# Mutations in a nanobody designed against a Streptomyces immunity protein

The target was an immunity protein 35 domain-containing protein from Streptomyces.

Target sequence: MIEESRARELAAEFAKGKSSEMELAIAPEPPVRRGNVAYFACQSTEFLRTGNWRDMAIGNGPVAVDLVTGECHMLGAVEAAEMEL

Starting nanobody, numbered sequentially along the chain: EVQLVESGGGLVKPGGSLRLSCAASGFTFTDYIMAWFRQAPGKEREFVSAIDGDGDSLYADSVKGRFTISRDNAKNSLYLQMNSLRAEDTAVYYCAAFKLGRNGFLYNYWGQGTLVTVSS

Nothing was measured experimentally; all structures and binding effects are computed predictions.

## Step 1: D52->I + R102->E

D52->I + R102->E was computed to be favorable, and the variant replaced the starting design as the parent. In CDR2, I52 kept the packing against target W53 but gave up the aspartate's hydrogen bond. Binder D56 now hydrogen-bonded to W53 and formed a salt bridge with target R54, so removing a nearby negative charge may have helped it settle. Position 102 in CDR3 only grazed target E29 before and after. Neither mutation was tested alone.

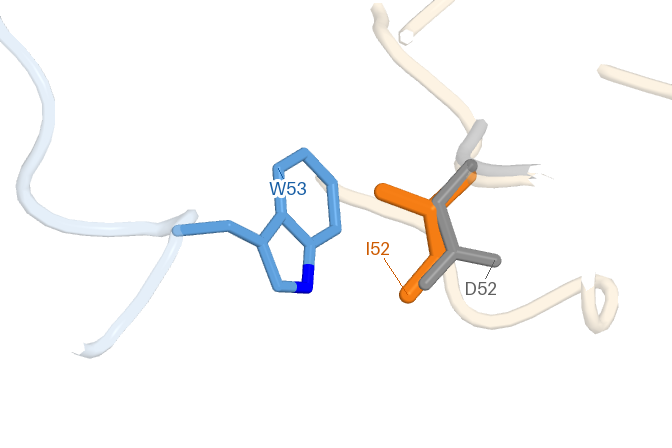
D52->I beside target W53, with the old side chain in gray, the new one in orange and the target in blue. The close-ups each come from a single predicted structure, whose polar contacts are dashed; the text follows the consensus of the predictions, so the two can differ.

## Step 2: I33->L + L58->K

The predicted effect of I33->L + L58->K was about neutral, so the parent was retained. K58 preserved the leucine's packing against target W53 and R54 and added a hydrogen bond to the R54 backbone. In CDR1, I33 had touched target W53 and M56, whereas L33 reached only W53. The gain and loss may have offset each other.

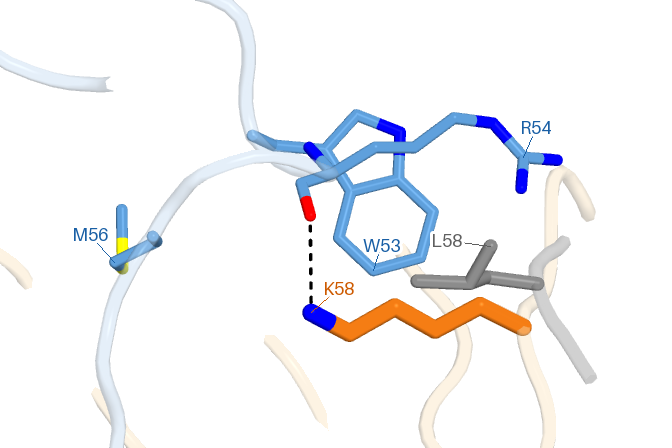
L58->K with target W53, R54 and M56.

## Step 3: D56->W + L106->H

With D56->W + L106->H, the modelled interaction became much weaker, and the pair was discarded. The variant could not be placed reliably on the target. In the parent, D56 had engaged target W53 and R54, while L106 lay against target M56 and I58. Losing a salt bridge and putting a polar ring against hydrophobic side chains were both plausible causes.

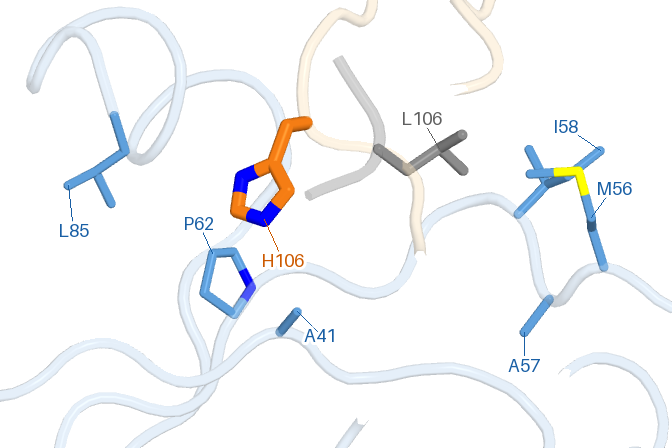
L106->H, with the variant laid onto the parent's pose, near target M56, A57 and I58.

## Step 4: G104->F + Y107->H

G104->F + Y107->H was predicted to be harmful and was not kept. Where the glycine had made only marginal contact, F104 packed against target A27, E29 and L48, and binder N103 also gained packing on E29. However, H107 lost the tyrosine's hydrogen bond to the target L85 backbone and most of its contact there, and binder L106 left target M56. The new packing apparently did not compensate.

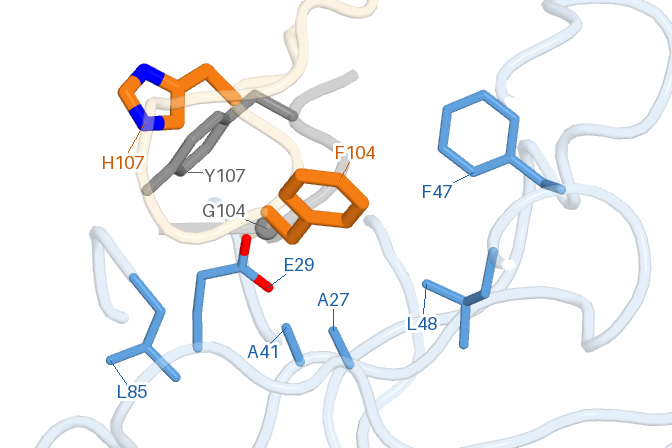
G104->F + Y107->H with target A27, E29, L48 and L85.

## Step 5: S57->A + N103->Y

S57->A + N103->Y was computed to be unfavorable, leaving the parent unchanged. A57 retained the hydrogen bond to target R54, which runs through the binder's backbone. N103 had brushed target E29, V32, A41 and L85, and Y103 brushed only E29 and A41. These small differences did not clearly explain the result.

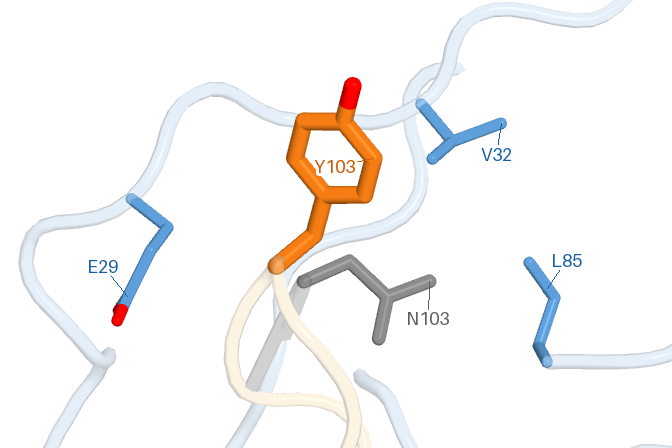
N103->Y near target E29, V32 and L85.

## Step 6: S57->M + F105->N

S57->M + F105->N had a strongly negative predicted effect and was rejected. No dependable binding arrangement emerged. The parent's F105 had occupied a largely hydrophobic patch formed by target V32, Y39, F40, A41, P62 and L85. A small, polar asparagine would probably cover that surface poorly, although M57 may also have contributed.

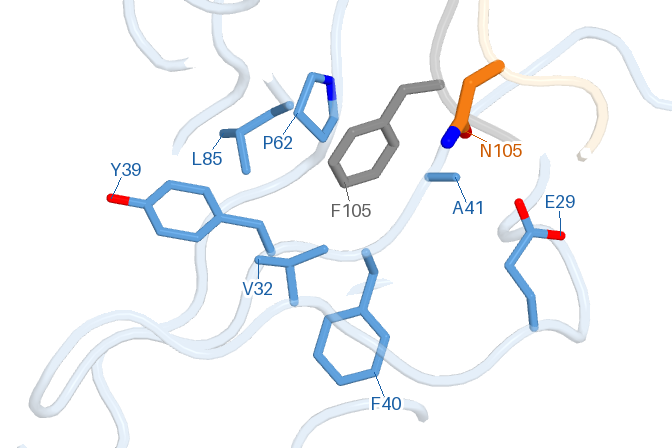
F105->N among target V32, Y39, F40, A41, P62 and L85.

## Step 7: D56->F + Y107->R

D56->F + Y107->R was predicted to be very harmful, and the parent stood. F56 rested against target R54 but lost the salt bridge and both contacts with target W53. Binder A50 and L58 also came away from W53, and binder S57 lost its bond to R54. R107 made no stable contact in place of the tyrosine's hold on target L85. The spread of losses suggested that CDR2 had been unseated.

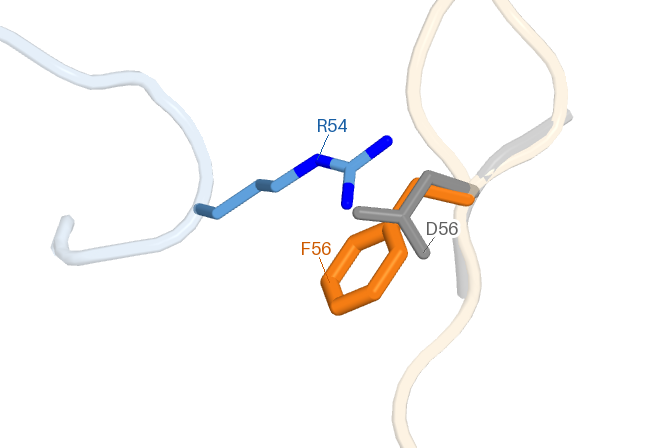
D56->F beside target R54, with the parent laid onto the new pose.

## Step 8: D56->Y + S57->N

The pair D56->Y + S57->N was computed to be highly unfavorable and was dropped. Its placement on the target was too uncertain to assign contacts. Both original residues had bonded to target R54, and tyrosine cannot supply the aspartate's charge. As in steps 3 and 7, an aromatic residue at binder position 56 was a likely liability.

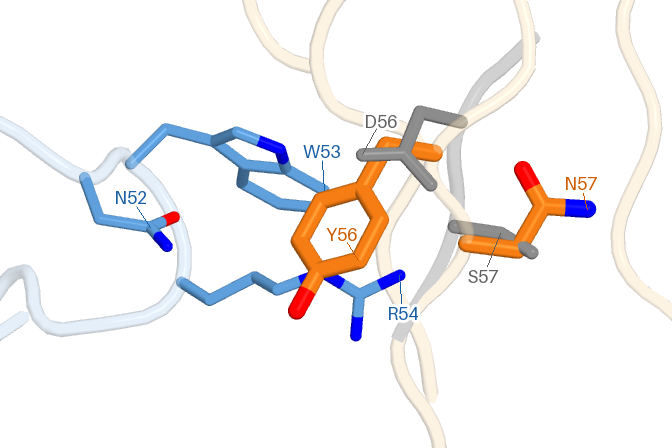
D56->Y + S57->N, with the variant laid onto the parent's pose, near target N52, W53 and R54.

## Step 9: F98->Y + G104->Y

The modelled interaction was far weaker after F98->Y + G104->Y, so neither mutation was retained. Y98 kept the packing against target I58 and added target M56, which binder L106 lost. Y104 reached target A27, E29 and L48, as F104 had. Both aromatic replacements of G104 thus coincided with the same loss at L106, suggesting that glycine's small size or flexibility helps CDR3 sit properly.

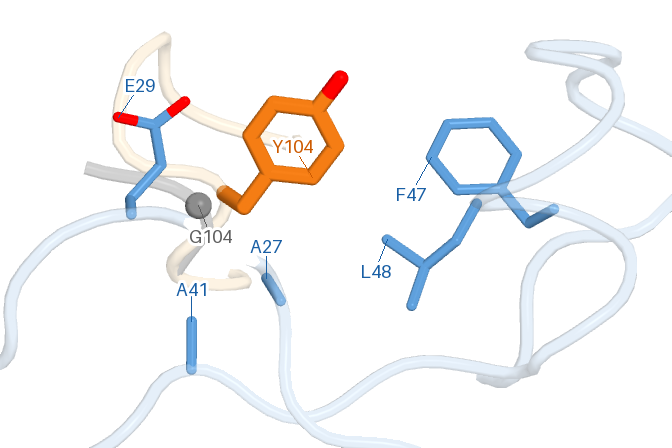
G104->Y with target A27, E29 and L48.

## Step 10: S57->T + F105->H

For S57->T + F105->H, the predicted effect was negative, and the parent was kept. T57 maintained the backbone hydrogen bond to target R54. H105 still packed against target V32, Y39, A41 and P62 and added a hydrogen bond to the Y39 backbone, but lost F40 and L85. That patch appeared to favor broad hydrophobic coverage over an extra polar bond.

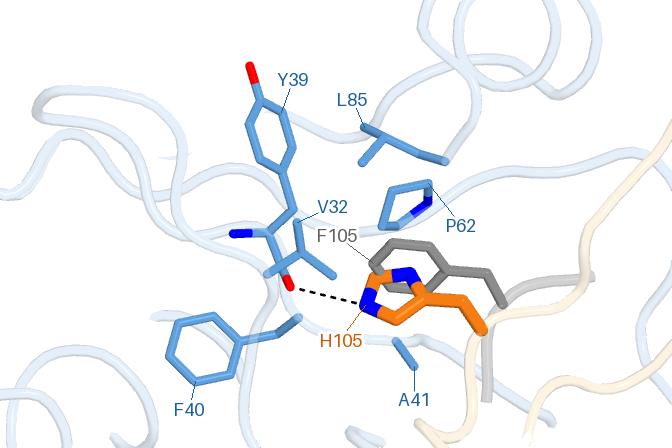
F105->H among target V32, Y39, F40, A41, P62 and L85.

## Step 11: L58->K + Y107->R

L58->K + Y107->R was predicted to be helpful, and both mutations entered the parent. K58 packed against target W53 and R54 and hydrogen-bonded to the backbones of target R54 and M56. Lysine suits such a site because its hydrocarbon stem can pack while its amine reaches carbonyl oxygens. R107 merely skimmed target L85, losing the tyrosine's hydrogen bond. Its acceptance here pointed to D56->F as the main problem in step 7.

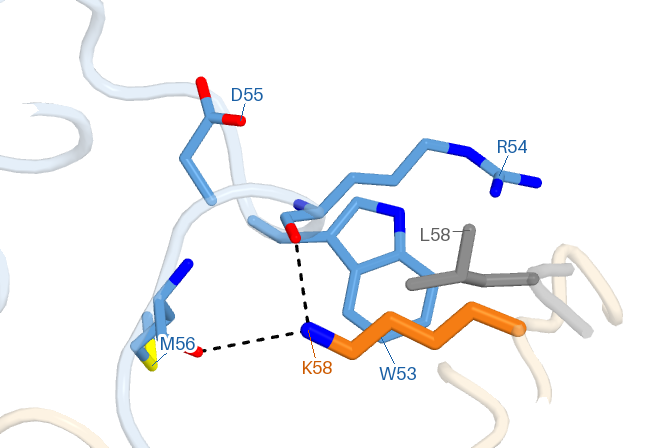
L58->K with target W53, R54, D55 and M56.

## Step 12: D56->S + L100->F

D56->S + L100->F weakened the modelled interaction and was not carried forward. S56 scarcely reached target W53 and R54, forfeiting the aspartate's hydrogen bond, packing and salt bridge. F100 contacted target F47 and M56 just as the leucine had. The contacts therefore implicated binder position 56, where a small polar residue also seemed a poor substitute.

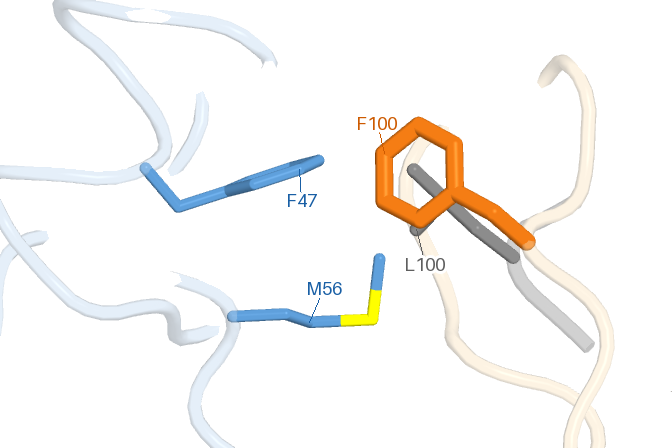
L100->F against target F47 and M56.

## Step 13: I52->D + K58->L

I52->D + K58->L, which restored two starting residues, was computed to be unfavorable and was discarded. D52 regained its hydrogen bond to target W53, while binder D56 lost its own bond and packing there. L58 could not make the lysine's bonds to the target backbone, and binder I33 lost target M56. The pattern was consistent with the two aspartates competing for W53.

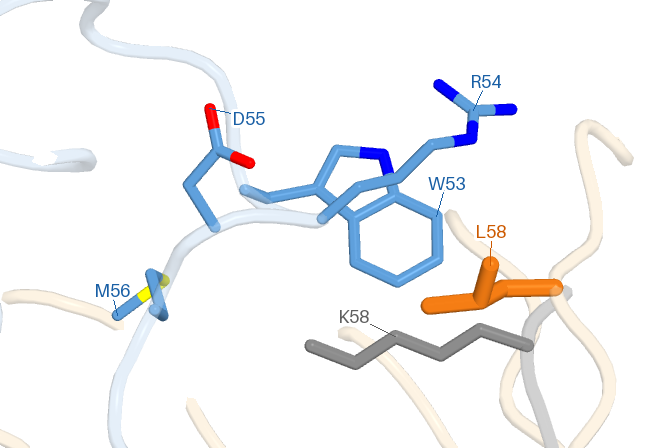
K58->L with target W53, R54, D55 and M56.

## Step 14: I52->D + R107->Y

The predicted effect of I52->D + R107->Y was strongly negative, and the parent remained in place. D52 again took over the hydrogen bond to target W53 from binder D56. Binder I33 lost target M56, and binder F47 lost target I58, although Y107 recovered packing on target L85. The larger penalty than in step 13 hinted that R107 had a value its own contacts did not explain.

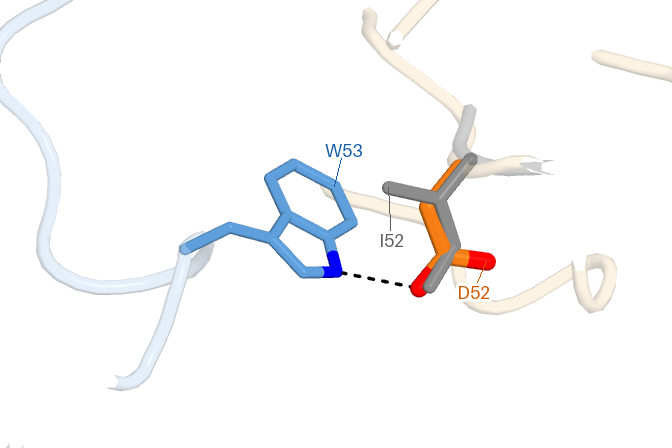
I52->D beside target W53.

## Step 15: S57->Y + N103->R

S57->Y + N103->R was predicted to be harmful and was set aside. R103 made fuller contact than the asparagine, packing against target E29 and V32 and bonding to the target P31 backbone. Y57 kept the backbone bond to target R54, but binder A50 and D56 lost their contacts with target W53. Disruption around that tryptophan probably outweighed the gains in CDR3.

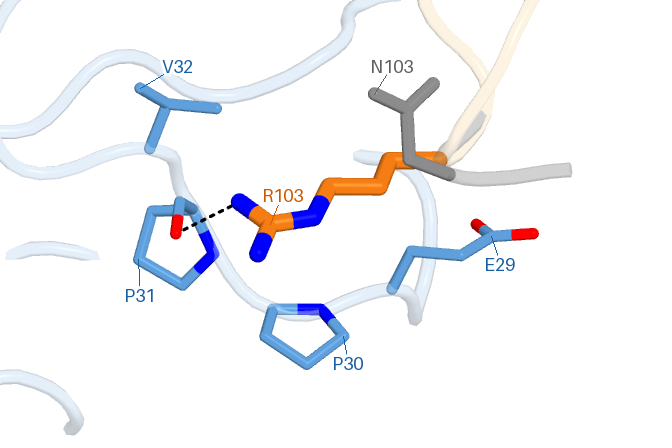
N103->R with target E29, P30, P31 and V32.

## Step 16: I33->L + G101->L

I33->L + G101->L made the modelled interaction stronger, and both mutations were kept. L33 retained target W53 but lost target M56, and binder K58 lost its bond to the M56 backbone. Neither glycine nor leucine at position 101 had a persistent target contact, so the contacts did not explain the improvement. L101 may have restrained CDR3, but it was not tested alone.

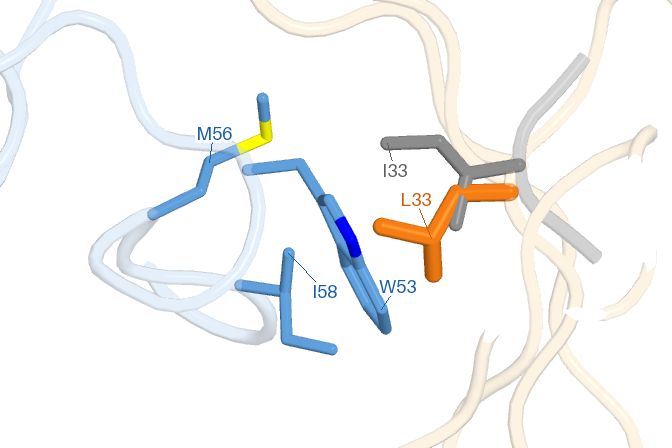
I33->L with target W53, M56 and I58.

## Final design

The step 16 variant was the best overall, carrying I33->L + D52->I + L58->K + G101->L + R102->E + Y107->R. Its modelled interaction was far stronger than that of the starting design, and its interface was predicted with confidence.

Final sequence: EVQLVESGGGLVKPGGSLRLSCAASGFTFTDYLMAWFRQAPGKEREFVSAIIGDGDSKYADSVKGRFTISRDNAKNSLYLQMNSLRAEDTAVYYCAAFKLLENGFLRNYWGQGTLVTVSS

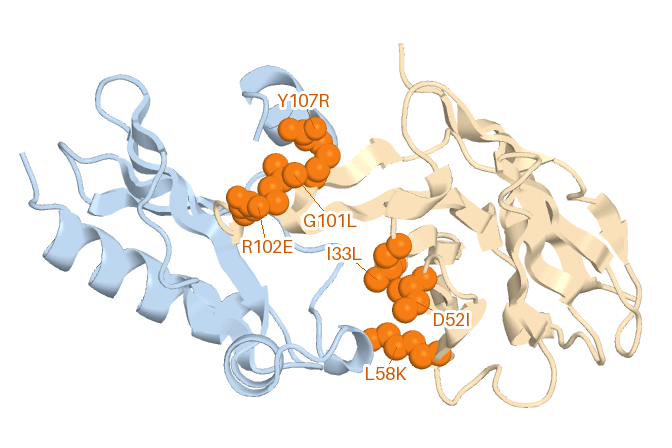
The final complex, with the target in pale blue, the binder in pale orange and side chains that differ from the start as orange spheres.

## What the predictions favored

Around target W53 and R54, the predictions favored aliphatic residues at binder positions 33 and 52, aspartate at 56 for its hydrogen bond and salt bridge, and lysine at 58 to combine packing with bonding to the target backbone. Binder S57 contributed through its own backbone, and no pair that replaced it was favorable.

The rest of the interface was mostly hydrophobic. Binder F105 covered the target patch of V32, Y39, F40, A41, P62 and L85. Binder F37, F47, F98 and L106 gathered around target I58, while binder L100 met target F47 and M56, and binder W110 met target A77. Binder L101, E102 and R107 arrived in favorable pairs but had no clear contact role.

Because mutations came in pairs, individual preferences remain inferences. The predictions argued against replacing binder D56, placing a second aspartate at 52, introducing polar residues at 105 or 106, or putting an aromatic ring at 104. Extra contacts near target E29 were not favored when they came with losses at target W53 or M56.